# Substitutions in a minibinder against the pyocin activator PrtN

The binder covered a surface near the N-terminus of PrtN, a pyocin activator protein from Rhodobacterales. This patch consists mainly of a helix and the loop after it, with nonpolar side chains lying between charged ones. All structures and effects on binding described here were computed, and none was measured.

Target sequence: MKTLYLLLARYDGKPFIPIDNVLEDFFCGMSKKVFLHKIDSGEIRLPMCRLHPGQKAIKGVSVQDLADYLDACSAAARKELQKKRTIRPDYSHVEPDHLPDGPF

Starting binder, 71 residues: SRYERMIRILEIEMEILEKIMEKLLKRLERLIREGEGGPEEIARIQRRIVRYARIYLRLDERREEIEAALQ

A model of the two together, with the target as the first chain:
């Protein structure tokens, strides 16, 4: 809930955020090609849509879906942390693709 | 307790702001999709959304302060 309004304040009340802005702001260090591939494959659960009709239409993400994605990443991280408190920390040896690929 | 009542009041106000912003976002999306409301109306709605979002965040900060005082 709070995340949505932080994003709205950050992005000047825009309901859709260009994919380049999302990449730069939340996936720094990932190439655009890799980022788009992970979205297309479903590894990054972030629905993408065209912002304008046309062959070269800029793709973007709804501000709500971005908020939901970031909240889901935070929730998954908290659950994983709770497991480490009570059981072994084998997650430190798992390939990154077995963990949330969020920007954090 | 007084703190619990204050929290409930803040949550009600925050819920009202959520509903208002939801309606504004739906109107904004419609205007953009249909190409109707010109750039000035779109900018005006976006500024209202930002203003309400900032108010919401201040209310949420106040709520967190009261919750911390409860502990």
């Amino acid at each position: 809930m709070k995340t949505l309004y932080l994003l709205l304040a950050r992005y000047d009340g825009k309901p859709f955020i260009p994919i380049d802005n999302v990449l730069e702001d939340f996936f720094c260090g990932m190439s655009k090609k890799v980022f788009l591939h992970k979205i297309d494959s479903g590894e990054i659960r972030l629905p993408m849509c065209r912002l304008h009709p046309g062959q070269k239409a800029i793709k973007g993400v709804s501000v709500q879906d971005l908020a939901d994605y970031l909240d889901a990443c935070s929730a998954a991280a908290r659950k994983e942390l709770q497991k480490k408190r009570t059981i072994r920390p084998d997650y430190s040896h798992v390939e990154p693709d077995h963990l949330p690929d969020g920007p954090f | 307790s007084r703190y619990e009542r204050m929290i409930r009041i803040l949550e009600i106000e925050m819920e009202i702001l959520e509903k208002i912003m939801e309606k504004l976002l739906k109107r904004l999306e419609r205007l953009i999709r249909e190409g109707e409301g010109g750039p000035e109306e779109i900018a005006r709605i976006q500024r209202r959304i930002v203003r309400y979002a900032r108010i919401y965040l201040r209310l949420d900060e106040r709520r967190e302060e009261i919750e911390a005082a409860l502990q």

At the start, binder helix 1 lay against target Y5, L8 and P15. Helix 2 ran from target D12 and G13 to target K2, which formed salt bridges with binder D60 and E64. Each mutant was compared with the parent sequence, meaning the best design up to that point.

## M21V

Binder M21, in helix 1, rested against target Y5. Replacing it with valine was predicted to be advantageous, and V21 entered the parent sequence. Valine kept the Y5 contact, so the contacts alone did not explain the gain; a shorter, less flexible side chain may cost less to hold in place.

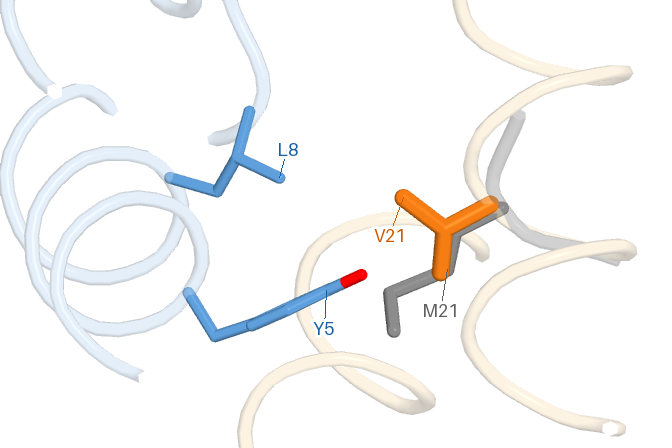
M21V beside target Y5 and L8, with the old side chain gray, the new one orange and target residues blue. Only one of the repeated predictions is pictured each time, with dashes for its possible hydrogen bonds; a bond that most other predictions lack is treated as absent in the text.

## L25D

Binder L25, further along helix 1, touched target L8 and P15. With aspartate there, computed binding went down sharply. The binder adopted a different pose, in which D25 formed a salt bridge with target K2 and a hydrogen bond to Y5. The original nonpolar site probably could not accommodate a charge.

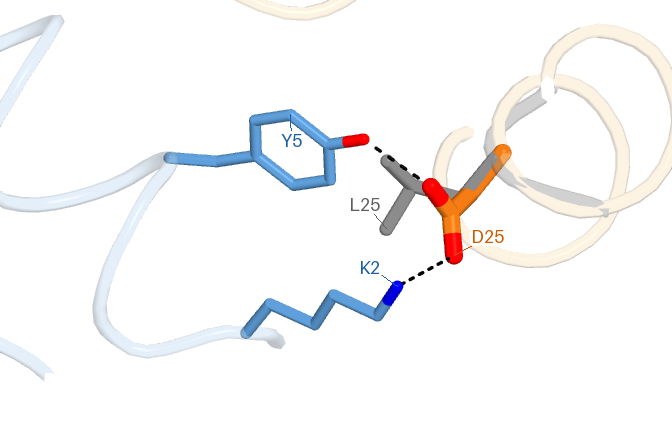
L25D near target K2 and Y5, with the old binder laid onto the new pose.

## L28F+I49A+R54W

Binder L28 met target P15, while in helix 2, I49 covered target L8 and G13 and R54 grazed target A9. The modelled interaction got weaker. F28 still met P15 and W54 leaned on A9, but A49 hardly reached its partners. Lost nonpolar bulk at position 49 was a plausible cause, though it was not tested alone.

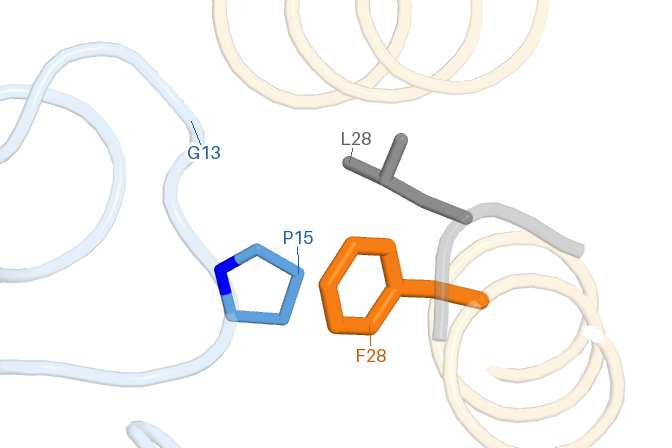
L28F beside target G13 and P15.

## L25N+Q46Y+R54H

In the parent sequence, L25 contacted target L8 and P15, Q46 in helix 2 lay on target G13, and R54 brushed target A9. This combination was predicted to be severely damaging. N25 only skimmed P15, Y46 met target K14, and H54 stayed marginal. A polar residue at position 25 may again have undermined nonpolar packing, although the other substitutions could have contributed.

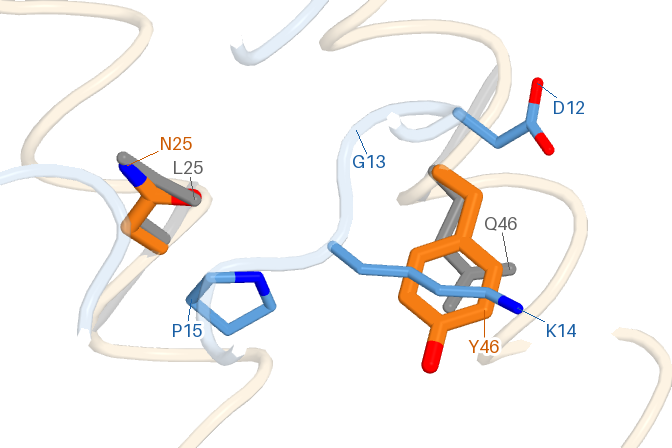
Q46Y and L25N near target D12 to P15, with the old binder laid onto the new pose.

## L25F

This mutant replaced the binder leucine touching target L8 and P15 with an aromatic ring. The substitution was expected to reduce affinity. F25 kept both partners and reached target V63, but binder E29 lost target P15 and F16, and binder I49 lost target G13. The ring was probably too bulky for its neighbours to stay seated.

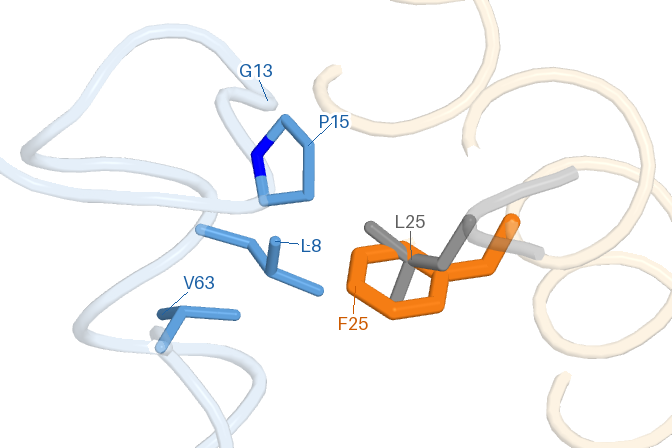
L25F among target L8, G13, P15 and V63.

## E18K+L28E+Y56R

Binder E18 touched target Y5, L28 touched target P15, and Y56 in helix 2 lay across target K2 and Y5. Computed binding fell steeply, and the binder could not be placed reliably. A charge against P15, or added positive charge near K2, could have been responsible.

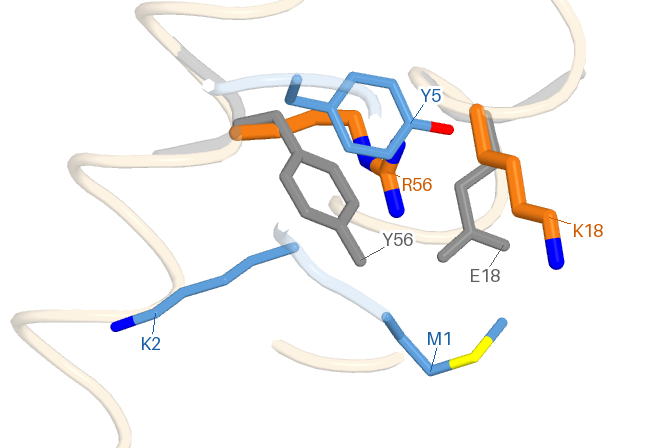
Y56R and E18K near target M1, K2 and Y5, with the mutant laid onto the earlier pose.

## Q46Y+Y56I+L57E

All three sites were in binder helix 2, where Q46 met target G13, Y56 met target K2 and Y5, and L57 met target Y5 and L6. The modelled interaction got much weaker, with no dependable pose. Putting a carboxylate against Y5 and L6 while removing a neighbouring aromatic ring may have disrupted the packing along the target helix.

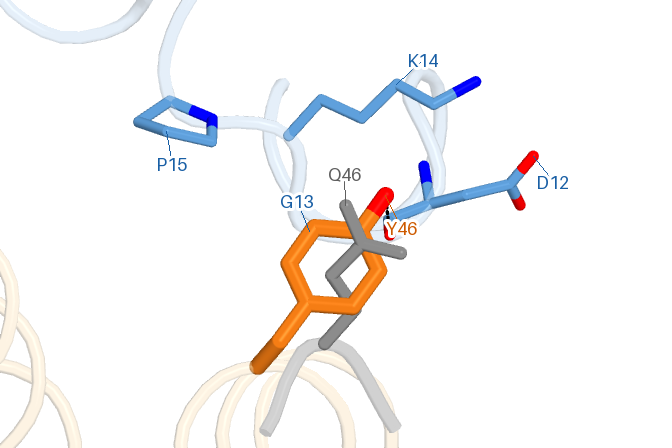
Q46Y beside target D12, G13, K14 and P15.

## L24I+I45L+Q46R

Binder L24 and I45 had no stable contact with the target, whereas Q46 lay on target G13. Together the substitutions were expected to enhance affinity, and all three joined V21 in the parent sequence.

R46 formed a salt bridge with target D12, hydrogen-bonded to its backbone and lay along G13 and K14. Arginine suits such a loop because its long stem can pack while its tip pairs with an acid. It was the likeliest contributor, but I24 and L45, still out of contact, may have adjusted the helices. Among other shifts, binder L25 traded target L8 for V63, binder I32 gained target F16, and binder A53 gained target L8.

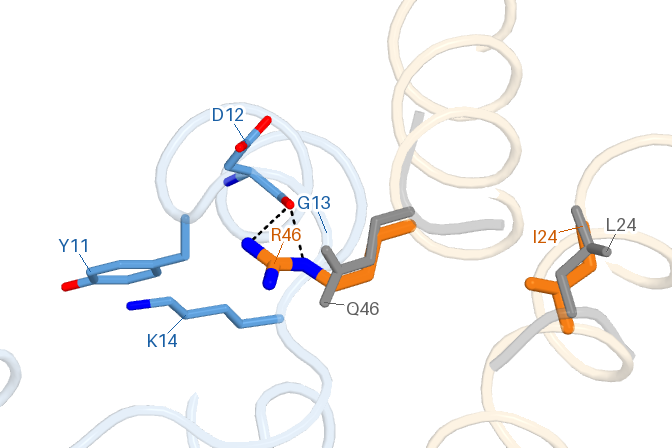
Q46R and L24I, shown with target Y11, D12, G13 and K14.

## L28V+R33Y+A53K

Binder L28 rested on target P15, R33 at the end of helix 1 grazed target F16 and P53, and A53 in helix 2 sat against target Y5 and L8. The mutant was predicted to be highly damaging, and no reliable pose emerged. A long, charged lysine probably did not fit the space alanine had occupied, though its effect was not isolated.

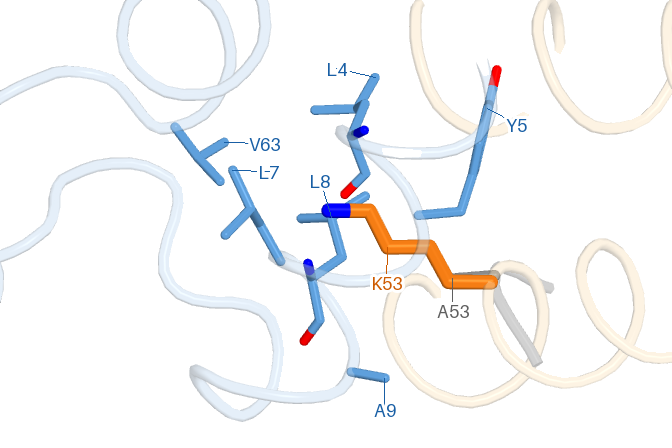
A53K near target Y5, L8 and A9, with the mutant laid onto the earlier pose.

## K19R+R33V+I55E

Binder K19 and I55 lacked steady target contacts, and R33 only brushed target F16 and P53. Computed binding stayed about level, so the parent sequence was retained. V33 settled against F16, while R19 and E55 remained outside the interface, which probably explained the tolerance of a new charge.

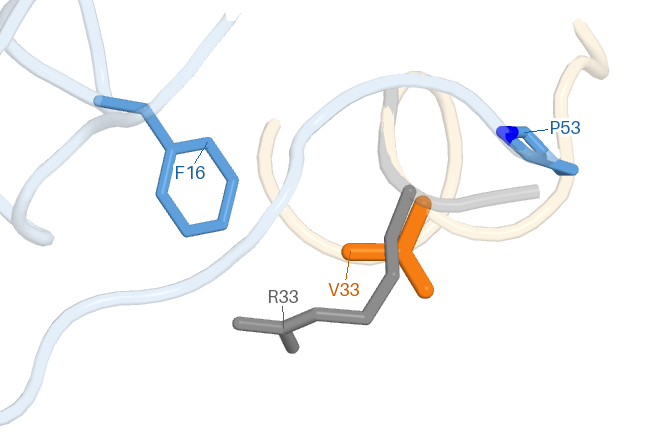
R33V, from the triple mutant, beside target F16 and P53.

## R33V

Here only binder R33, with its light touch on target F16 and P53, was replaced. Valine was predicted to be tolerated and was not carried forward. It again contacted F16, suggesting that extra packing at this edge added little.

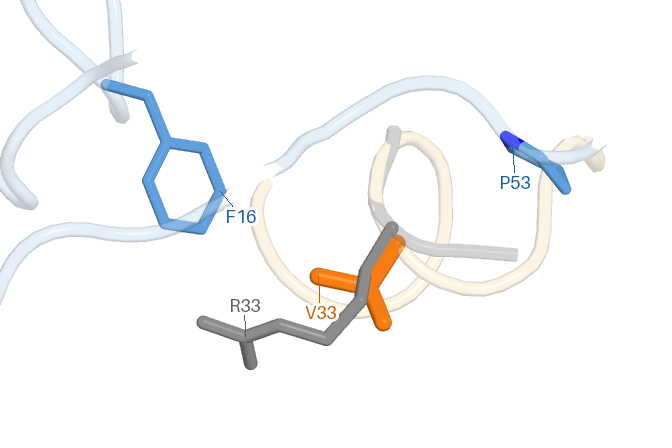
R33V alone beside target F16 and P53.

## L28V+R46L+E64K

Binder L28 touched target P15, while R46 and E64 formed salt bridges with target D12 and K2, respectively. A large reduction in affinity was expected for this mutant. V28 kept P15, but L46 retained only target K14, and K64 brought a positive charge close to K2. Losing charge pairing at both ends of the interface was the likely reason.

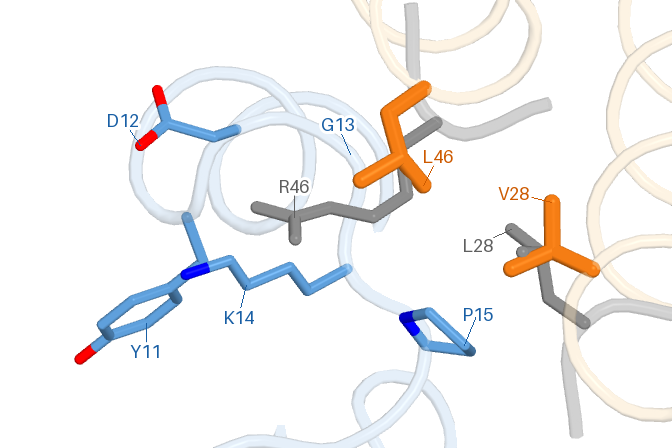
R46L and L28V beside target Y11 to P15.

## I32V

Binder I32, in helix 1, covered target P15 and F16. Shortening it to valine left the modelled interaction essentially unchanged, and the parent sequence kept isoleucine. V32 reached both partners, so the extra methyl group seemed dispensable.

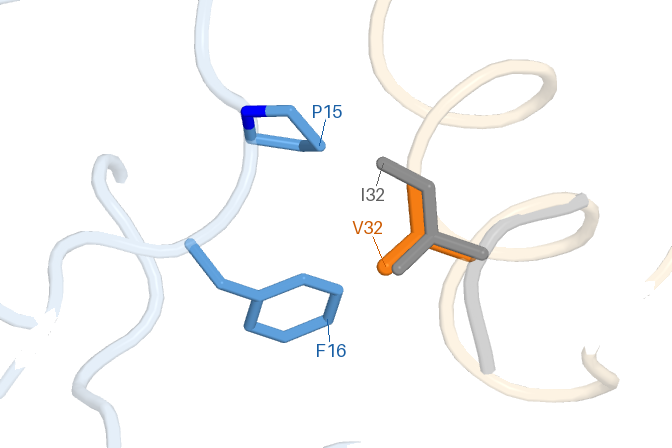
I32V against target P15 and F16.

## I32V+R33M+D60E

Binder I32 lay on target P15 and F16, R33 skimmed target F16 and P53, and D60 paired with target K2. The set was predicted to be tolerated but was not adopted. V32 held its contacts and M33 leaned on F16, while E60 only grazed K2. That salt bridge may have been expendable with binder E64 nearby, or its loss may have been offset.

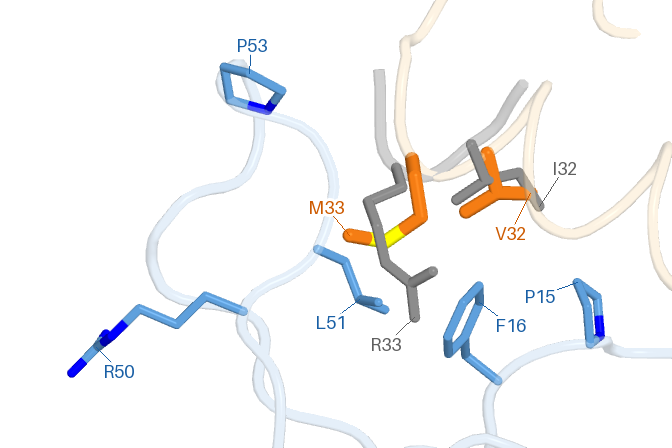
I32V and R33M near target P15, F16 and P53.

## L25I+G35L+R46T

Binder L25 met target P15 and V63, loop residue G35 brushed target H52 and P53, and R46 engaged target D12 to K14. Computed binding went down. I25 switched to target L8 and L35 reached H52, but T46 touched only G13. Threonine, short and uncharged, lost the bonds to D12, which probably accounted for part of the decline.

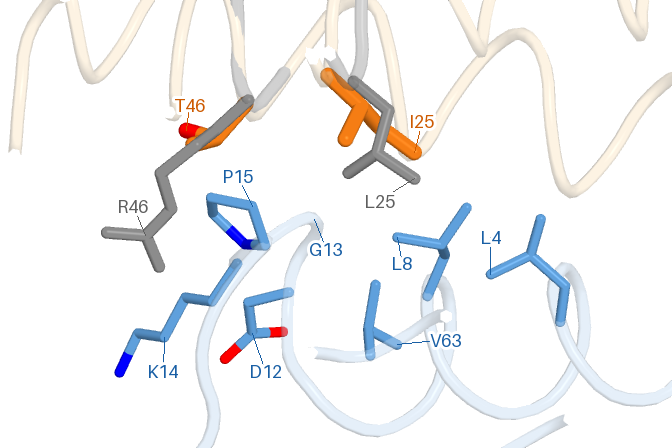
R46T and L25I with target L8, D12, G13, P15 and V63.

## L28I+R33L+R54Y

Binder L28 contacted target P15, with R33 loosely against target F16 and P53 and R54 loosely against target A9. These substitutions were predicted to be damaging. I28, L33 and Y54 met P15, F16 and A9, respectively, yet binder R46, I49 and A53 lost target K14, G13 and L8. Altered branching at 28 or a ring at 54 may have displaced helix 2.

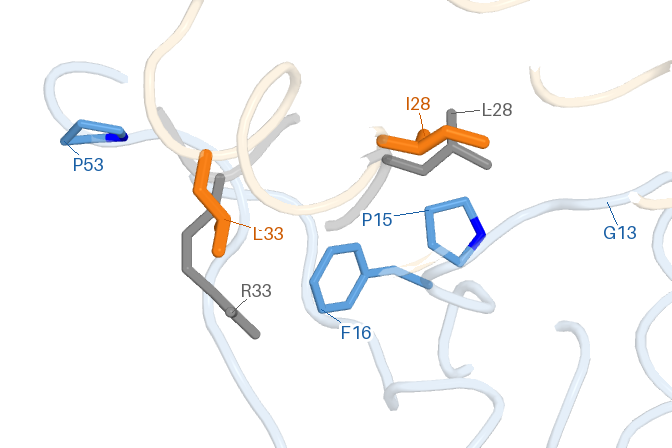
R33L and L28I beside target G13, P15, F16 and P53.

## E18S

In this parent sequence, E18 made only glancing contact with target Y5. Serine left computed binding about the same and was not kept. S18 was similarly peripheral, so the charge at this position apparently mattered little.

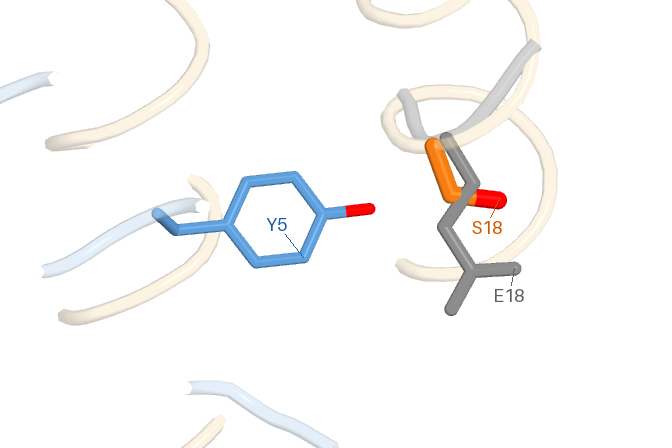
E18S near target Y5.

## I32V+R33M+I49L

Binder I32 touched target P15 and F16, R33 grazed target F16 and P53, and I49 covered target L8 and G13. Little change in affinity was expected, and the parent sequence stood. V32 and M33 both met F16, while L49 kept L8. Leucine seemingly preserved the bulk that alanine had lacked at position 49.

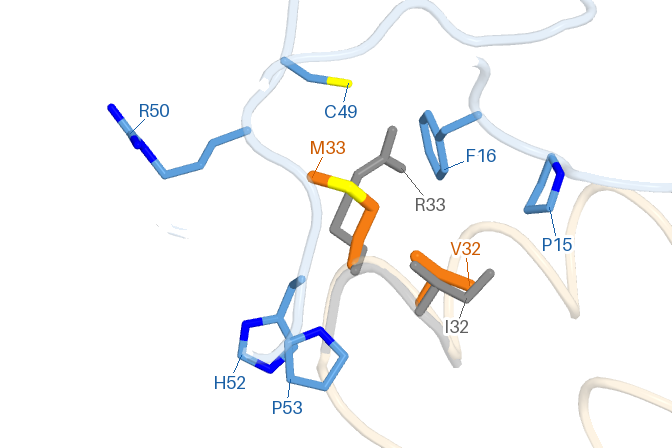
I32V and R33M with target P15, F16, H52 and P53.

## E40A

Binder E40, early in helix 2, had no persistent target contact. Alanine was predicted to be tolerated and was not retained. It also stayed clear of the target, consistent with the neutral result.

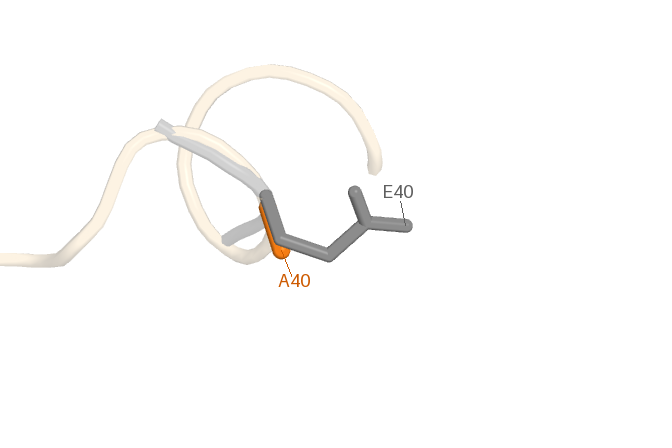
E40A, with no target residue close enough to be drawn.

## M21V+L24I+I45L+Q46R and what the target wants

The best design carried these four substitutions, and its modelled interaction was much stronger than that of the starting binder, with a confidently predicted interface.

Final binder: SRYERMIRILEIEMEILEKIVEKILKRLERLIREGEGGPEEIARLRRRIVRYARIYLRLDERREEIEAALQ

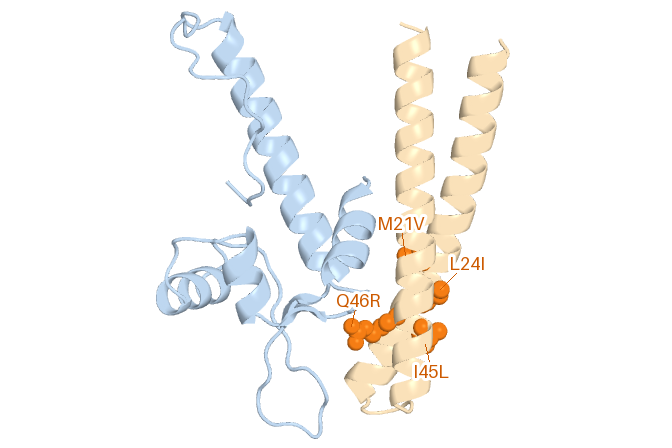
The final complex, with the target pale blue, the binder pale orange and the side chains that differ from the start as orange spheres.

The predictions favor a closely fitted nonpolar centre. On the binder, this means valine at 21 against target Y5, leucines at 25 and 28 around target P15, isoleucine or leucine at 49 over target L8, and a small residue at 53. Binder Y56 and L57 continue that surface along the target helix. Of these positions, only 21 and 25 were tested singly.

Around the centre, the predictions favor complementary charges: binder arginine at 46 for target D12, and acidic residues at 60 and 64 facing target K2. Binder positions 18, 19, 32, 33, 40 and 55 each accepted a substitution with little computed effect.

The predictions argue against aspartate or a large ring at binder position 25. Evidence from combined substitutions also discourages charges at 28, 53, 56 or 57, alanine at 49, rings at 54, lysine at 64 and the removal of R46. Added contacts at the rim brought no predicted gain, so preserving the central packing and the flanking charge pairs takes priority.